# Mutating a nanobody against a DUF3368 protein

The target was a DUF3368 domain-containing protein from Saprospirales.

Target sequence: MIVVSDTSAISNLYQIGLIDVLKDLYGQIVISPGVHHELSRVQAQADFLFETDWIIVKHPTDQLLLKKLLDQLDLGESESIVLAIELKAEYLIIDERLGRSIATEYGIQITGILGVLIQAKKLGLIDNVSDKITALREIGLWLNDKLIKHVLDSLGEI

Starting nanobody, numbered sequentially along the chain: ELQLVESGGGLVQAGGSLTVSCAASGRISSIYLMGWSRQAPGKERELVAGIFGDGSTLYADTVKGRFTISRDNAKNTLYLQMNSLKPEDTAMYYCAAKLFIGLFRLKIYWGQGTQVTVSG

Structure prediction before any mutation:
Amino acid sequence: MIVVSDTSAISNLYQIGLIDVLKDLYGQIVISPGVHHELSRVQAQADFLFETDWIIVKHPTDQLLLKKLLDQLDLGESESIVLAIELKAEYLIIDERLGRSIATEYGIQITGILGVLIQAKKLGLIDNVSDKITALREIGLWLNDKLIKHVLDSLGEI
Amino acid sequence: ELQLVESGGGLVQAGGSLTVSCAASGRISSIYLMGWSRQAPGKERELVAGIFGDGSTLYADTVKGRFTISRDNAKNTLYLQMNSLKPEDTAMYYCAAKLFIGLFRLKIYWGQGTQVTVSG
């Protein structure tokens, strides 16, 4: 199973101490050079990426598609979409609204940080999504209240 | 099985230069990444520099402009040239190699380390 990730899910899961959930769910994660660079701006994340054997940098090769995507998206998002297409990824982990929309237009199956947490609970890797959402909000991640309520209600946590 | 042997550590005066080496021997598959981490007493191990299989490099902000990583593919040897050394560069320096053991599978090998001590 090939899963490509943008920066936001990796960085946020790292900060709340849940980065190993991605390994447990997917086995390995592919990131672009731009995503690696963004993550590496924090020394602790650079150290982690260097010592980890399950997050792998791959370079996108379709430069024409990359240039087209850069008109609307940042480098990490654009490279992640190109990689997801080239590798025929099972999922792209991406949270930014325009990036998600464009990925869907290319037929890419997407998920995001909430989707990761939902799947982690279903597989028993975490007990409750609600306390992880609280932790994410405390580090500054904005999450829509109606989406949170819907997710927690569907999981029986409220 | 890959073995990594660091050498070239030692005592050096502040402002001086030193090169540490890491010789790789044994079965060598496709190289994903090689690099150096360091650990000072009482501190966590930190990335210093890395070089990917394609030759692209990365450096910690604390060593940018002073340290240079390079690889000699013919000798299977990784180098770290350290210039303008400071007492805070004092640490055990560890070589690491990440090799592909499958299309998306890595194995990580670590050396035993070489001590760099900067006095002064």
């Amino acid at each position: 199973m090939i899963v490509v990730s943008d920066t936001s899910a990796i960085s946020n899961l790292y900060q709340i101490g849940l980065i190993d959930v991605l390994k447990d769910l997917y086995g390995q994660i592919v990131i672009s050079p731009g995503v690696h660079h963004e993550l590496s701006r924090v020394q602790a994340q650079a150290d982690f990426l260097f010592e980890t054997d399950w997050i792998i940098v791959k370079h996108p090769t379709d430069q024409l598609l990359l240039k087209k995507l850069l008109d609307q998206l940042d480098l990490g998002e654009s490279e992640s979409i190109v990689l997801a297409i080239e590798l025929k990824a099972e999922y792209l982990i991406i949270d930014e609204r325009l990036g998600r929309s464009i990925a869907t237009e290319y037929g890419i199956q997407i998920t995001g940080i909430l989707g990761v947490l939902i799947q982690a609970k279903k597989l028993g890797l975490i007990d409750n999504v609600s306390d992880k959402i609280t932790a994410l909000r405390e580090i500054g991640l904005w999450l829509n209240d109606k989406l949170i309520k819907h997710v927690l209600d569907s999981l029986g946590e409220i | 099985e890959l073995q990594l042997v660091e050498s070239g550590g030692g005592l050096v005066q502040a402002g001086g230069s030193l090169t540490v080496s890491c010789a790789a021997s044994g079965r060598i598959s496709s190289i994903y990444l090689m690099g150096w981490s360091r650990q000072a007493p009482g501190k966590e191990r930190e990335l210093v520099a890395g070089i990917f299989g394609d030759g692209s490099t990365l450096y910690a902000d604390t060593v940018k402009g002073r340290f240079t990583i390079s690889r000699d593919n013919a000798k299977n040897t990784l180098y770290l040239q350290m210039n303008s050394l400071k007492p805070e560069d004092t640490a055990m320096y560890y070589c690491a190699a990440k090799l592909f053991i499958g299309l998306f599978r890595l194995k990580i090998y670590w050396g035993q380390g070489t001590q760099v001590t900067v006095s002064g």

All structures and binding outcomes here were predicted by computation, and none was measured.

## 1. F52Y/D54N

The CDR2 pair F52Y/D54N ranked far lower than the starting nanobody, which remained the template. Tyr52 lay against target Val57 just as Phe52 had. Asp54, however, had hydrogen-bonded to target His59, and Asn54 only grazed it. A carboxylate may suit that histidine better than a neutral amide does, although the new tyrosine hydroxyl could share the blame.

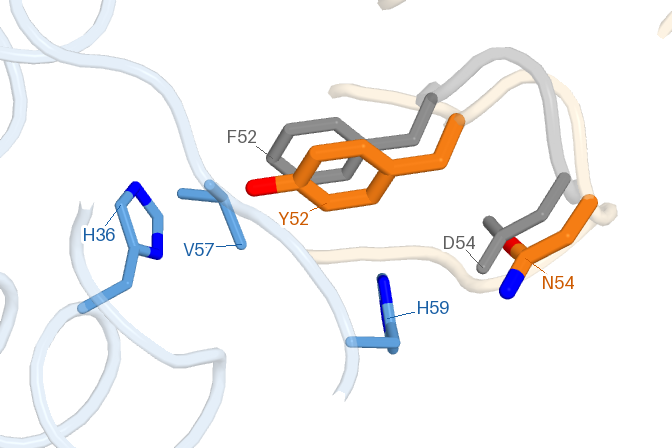
F52Y/D54N beside target His36, Val57 and His59, with old side chains in gray, new ones in orange and target residues in blue. In every panel, a dashed line is a polar contact in that particular model; some don't hold up in repeat predictions, and the text doesn't count them.

## 2. L33M/M34L

L33M/M34L, in CDR1, outperformed the template in silico and replaced it. Position 33 rested on target Phe50 before and after, and position 34 stayed at the fringe of that ring. The new contact lay in CDR3, where binder Leu103 gained a backbone hydrogen bond to target Lys58. The swap may have let the loops settle differently, but neither mutation can be credited alone.

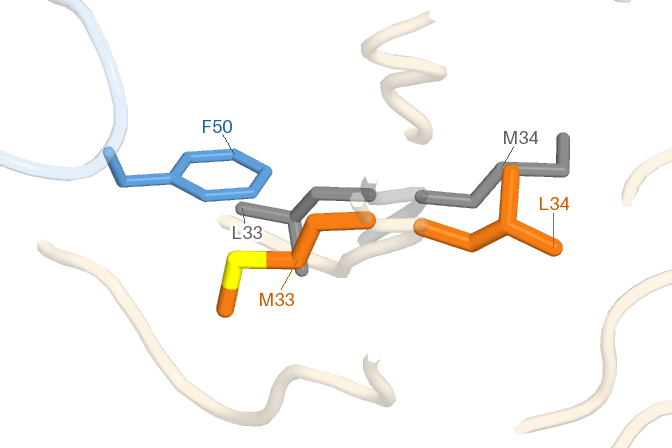
L33M/M34L next to target Phe50.

## 3. Y32W/L58H

With Y32W/L58H, the nanobody ranked far lower. In the template, CDR1 Tyr32 lay across target Ile56 and Val57 and hydrogen-bonded to the Val57 backbone, while CDR2 Leu58 only skimmed target His36. The variant could not be placed reliably, so its contacts are unknown. A bulkier ring without the hydroxyl plausibly disturbed the backbone bond, though L58H may also have contributed.

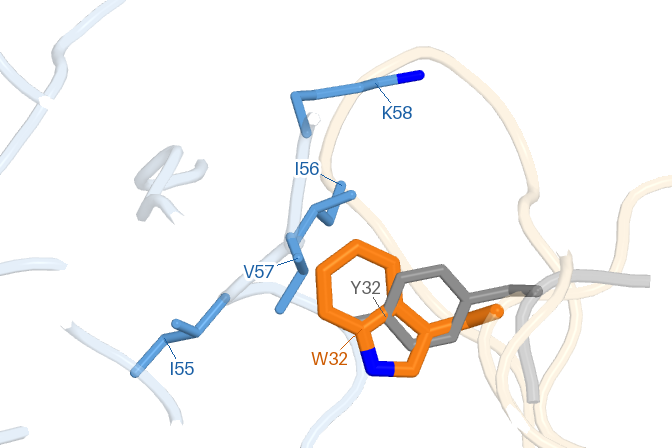
Y32W laid onto the template's pose, with target Ile55, Ile56, Val57 and Lys58.

## 4. Y32F/G35L/F104Y

Y32F/G35L/F104Y underperformed heavily in silico, and no trustworthy complex emerged. Phe32 lacked the hydroxyl available for bonding to the target backbone. Leu35 added bulk where a glycine had just reached target Phe50, and Tyr104 added a polar group to a CDR3 ring that had sat against target Ile2, Val30 and Lys58. Any of these could have been costly.

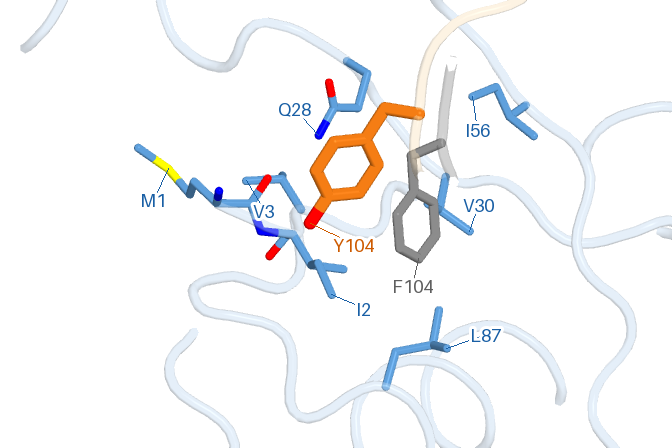
F104Y laid onto the template's pose, among target residues including Ile2, Gln28, Val30, Ile56 and Leu87.

## 5. L103P

The single CDR3 mutation L103P ranked higher and was carried forward. Pro103 kept the backbone hydrogen bond that Leu103 had made to target Lys58, so the contacts do not explain the gain. Proline restricts the backbone while leaving its carbonyl free to accept a hydrogen bond, and it may have steadied the loop in a useful shape.

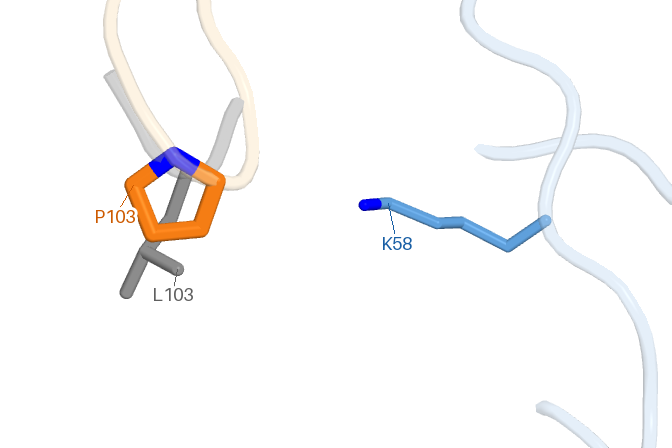
L103P beside target Lys58.

## 6. L106I

L106I ranked about level with the template and was not kept. Either side chain at this CDR3 position leaned on target Asp53 and Ile56. Moving the branch point preserved size and hydrophobicity, which the site apparently tolerated.

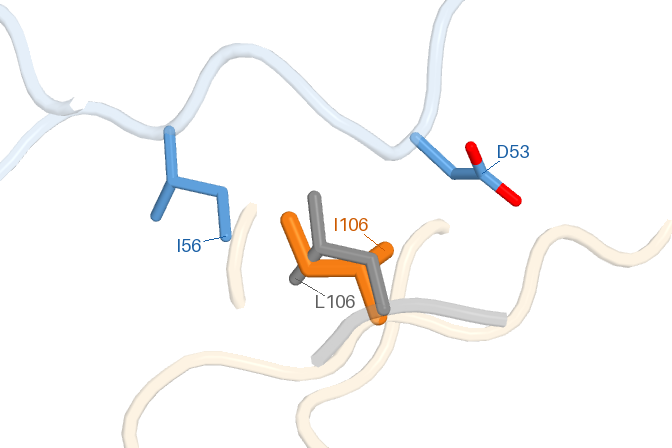
L106I with target Asp53 and Ile56.

## 7. G35Y/K98I/R105M

The variant G35Y/K98I/R105M ranked far lower, and its position on the target was too uncertain to interpret. In the template, CDR3 Lys98 had lain against target Phe50 and hydrogen-bonded to the target backbone at Leu49, Phe50 and Thr52. An ammonium group suits the carbonyls exposed at the end of a helix, and isoleucine offers no substitute. That loss is a likely cause, but Tyr35 could also have crowded target Phe50. Binder Arg105 had made only glancing contact with target Ile56.

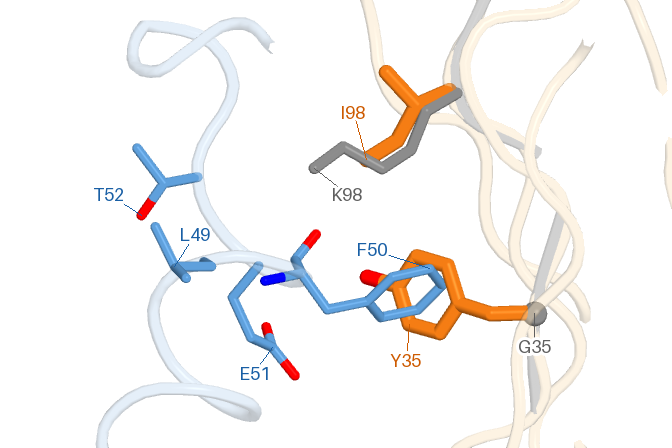
K98I and G35Y laid onto the template's pose, with target Leu49, Phe50, Glu51 and Thr52.

## 8. F52H/A96M/F100Q

In silico, F52H/A96M/F100Q underperformed by a wide margin. Binder Phe52 had touched target His36 and Val57, whereas the more polar His52 found no consistent partner. In CDR3, Met96 still met target Phe50, and position 100 remained peripheral.

Elsewhere, binder Ile108 gained contact with target Glu51, but Tyr32 lost its packing against target Val57, Lys98 its packing against target Phe50, and framework Leu47 its backbone bond to target Gln43. Such scattered losses suggest a shifted interface, perhaps because methionine needed more room than alanine, though its effect was not isolated.

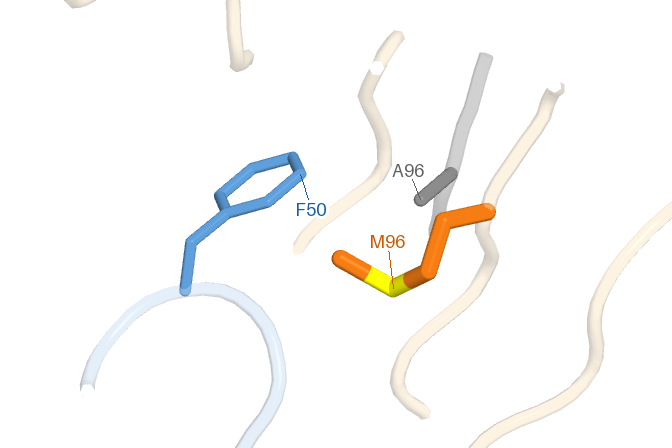
A96M beside target Phe50.

## 9. L106F

L106F alone ranked far lower. The phenylalanine still reached target Asp53 and Ile56, and binder Asp54 and Phe104 gained packing against target His59 and Ile56, respectively. However, the salt bridge from framework Arg45 to target Glu51 disappeared, as did the Pro103 backbone bond to target Lys58 and the Ile108 contact with target Asp53. Since isoleucine had been tolerated, the larger ring probably displaced its surroundings.

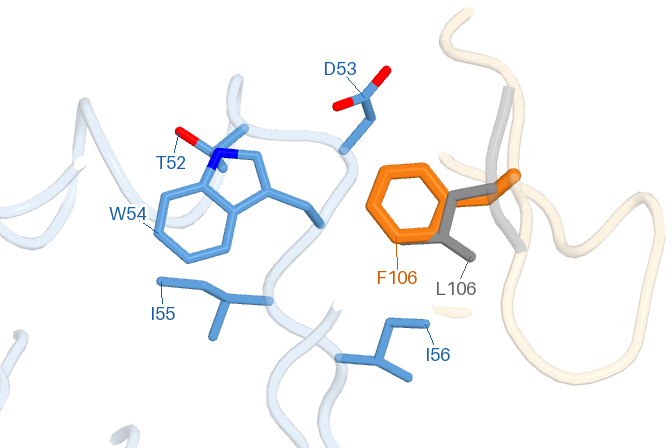
L106F against the target stretch from Thr52 to Ile56.

## 10. P103W/I108R

Combining P103W/I108R in CDR3 gave a variant that greatly underperformed in silico. Trp103 retained the backbone bond to target Lys58 and added packing against target Lys58 and Leu87. Where Ile108 had rested on target Asp53, Arg108 turned to target Glu51, forming a salt bridge and bonding to its backbone. Meanwhile, binder Arg45 lost its own bridge to that glutamate. The arginines may have competed for one partner, and removing proline may have loosened the loop.

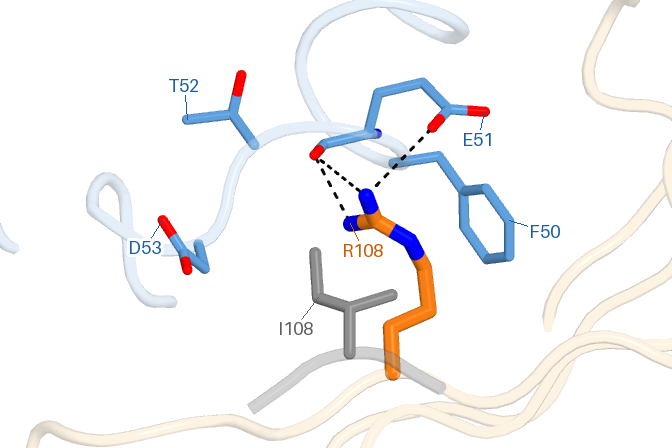
I108R with target Phe50, Glu51, Thr52 and Asp53.

## 11. Y32F

On its own, Y32F ranked far lower than the template. Phe32 stayed against target Val57 but lost both the hydrogen bond to its backbone and the contact with target Ile56. Only a hydroxyl had been removed, which argues that a polar link to this target strand mattered.

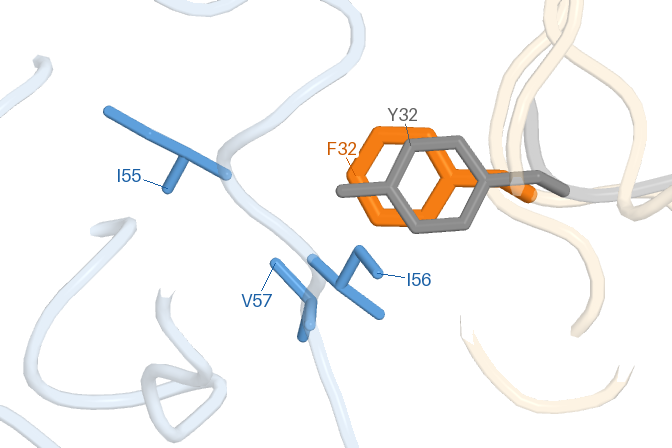
Y32F beside target Ile55, Ile56 and Val57.

## 12. Y32E/F52L/L106I

Y32E/F52L/L106I outperformed the template in silico, and all three mutations were carried forward. Glu32 gave up contact with target Ile56 but kept the packing and backbone hydrogen bond at target Val57, so an aromatic ring was apparently dispensable. Leu52 left target Val57 and settled against target Pro33, His36 and His37, while Ile106 kept leucine's partners.

Nearby, binder Met33 reached target His36, and binder Asp54 gained contact with target Pro33 and a backbone hydrogen bond to target His59. The smaller residue at 52 may have let CDR2 sit closer to the target helix. L106I had been neutral alone, which points toward the other two mutations without separating them.

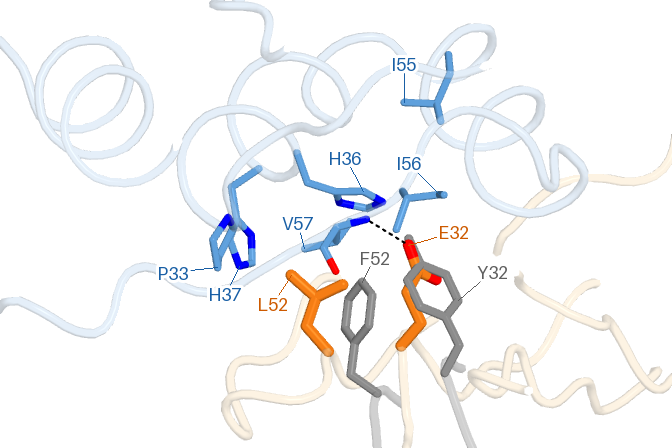
Y32E and F52L with target Pro33, His36, His37, Ile55, Ile56 and Val57.

## 13. E32Q/G102T

E32Q/G102T left the ranking essentially unchanged, and the template stood. Gln32 kept the hydrogen bond to the target Val57 backbone and also touched target Ile56. Position 102 made no lasting target contact as either glycine or threonine, and binder Phe104 exchanged target Val30 for Ile56. Hydrogen bonding therefore seemed more important at position 32 than negative charge.

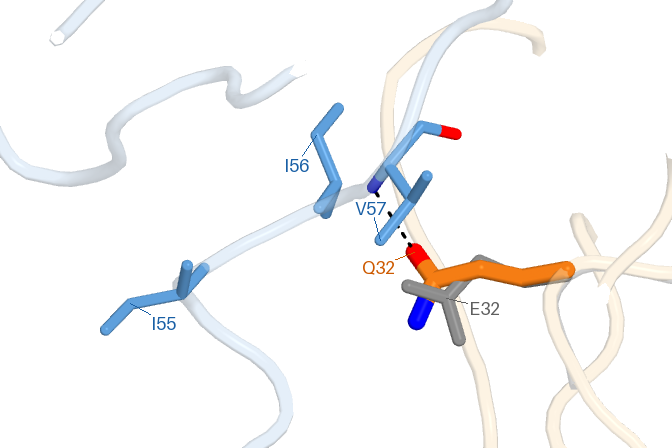
E32Q alongside target Ile55, Ile56 and Val57.

## 14. I106V

I106V ranked about the same as the template and was not adopted. The shorter valine lost target Asp53 but still met target Ile56, suggesting that the hydrophobic contact was the more useful one.

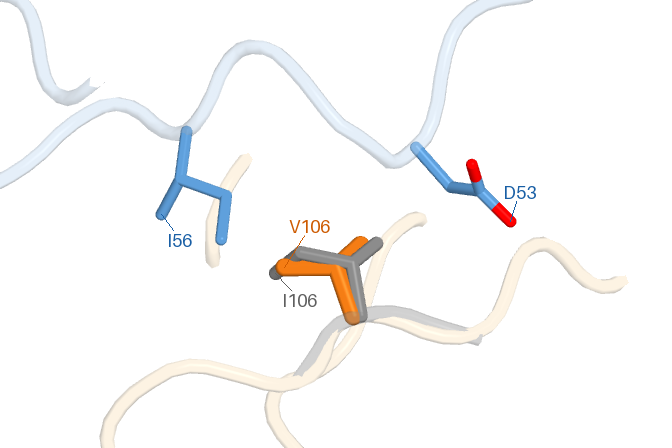
I106V near target Asp53 and Ile56.

## 15. E32Y

The reversion E32Y underperformed in silico. Tyr32 spread over target Ile55, Ile56 and Val57, but its hydrogen bond went to the backbone of Ile55 instead of Val57. Binder Leu52 and Asp54 both lost target Pro33, and Asp54 also lost its backbone bond to target His59. Glutamate was thus preferred in this background, possibly because a slimmer, flexible side chain could reach the strand without unseating CDR2.

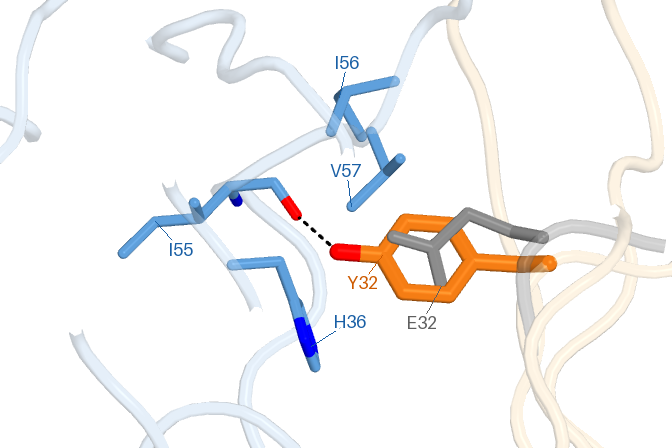
E32Y with target His36, Ile55, Ile56 and Val57.

## 16. L34V/P103E

L34V/P103E ranked on a par with the template, which was retained. Val34, like Leu34, scarcely reached target Phe50, and Glu103 preserved the backbone bond to target Lys58. Proline was evidently not essential here. Glutamate's charge near that lysine might have offset lost rigidity, but no salt bridge appeared, and the effect of L34V was not separated.

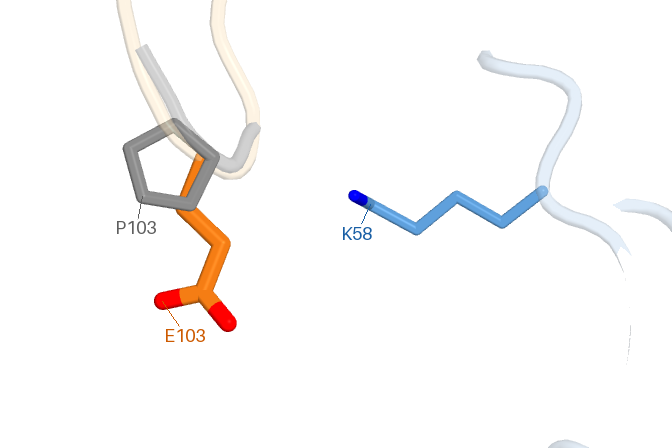
P103E next to target Lys58.

## The resulting design

The best design was variant 12, which carried Y32E/L33M/M34L/F52L/L103P/L106I relative to the starting nanobody. It ranked far higher than the start, and its interface was predicted with confidence.

Final sequence: ELQLVESGGGLVQAGGSLTVSCAASGRISSIEMLGWSRQAPGKERELVAGILGDGSTLYADTVKGRFTISRDNAKNTLYLQMNSLKPEDTAMYYCAAKLFIGPFRIKIYWGQGTQVTVSG

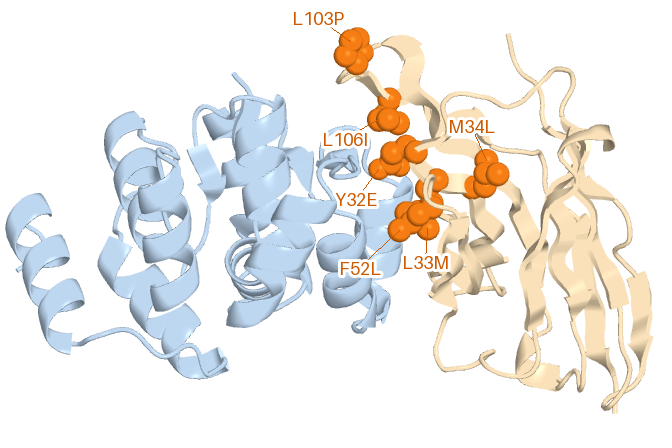
The whole final complex, with the target in pale blue, the binder in pale orange and side chains that differ from the start as orange spheres.

## What this target wants from a binder

The predictions favored a binder that surrounds target Phe50, here with Met33, Leu47, Ala96, Lys98 and Trp110. Lys98 also bonded to the backbone at the end of that target helix, and Arg45 paired with target Glu51. Keeping the lysine, along with small residues at binder positions 35 and 96, looks prudent, although the evidence came only from combined mutations.

Along the target strand, the models favored a flexible hydrogen-bonding side chain at binder position 32, glutamate or glutamine, reaching the backbone of target Val57. In the best design this was accompanied by Leu52 against target Pro33, His36 and His37, and Asp54 against target His59. In CDR3, the favored arrangement had proline or glutamate at 103 with a backbone bond to target Lys58, Phe104 on target Ile2, Val30 and Leu87, and a modest aliphatic residue at 106 against target Ile56.

The predictions most clearly disfavored phenylalanine at binder position 32 or 106. More tentatively, they argued against replacing Asp54, putting histidine at 52, or adding an arginine at 108 that could compete for target Glu51. New contacts did not rescue the variants that gave up established hydrogen bonds or the Arg45 salt bridge.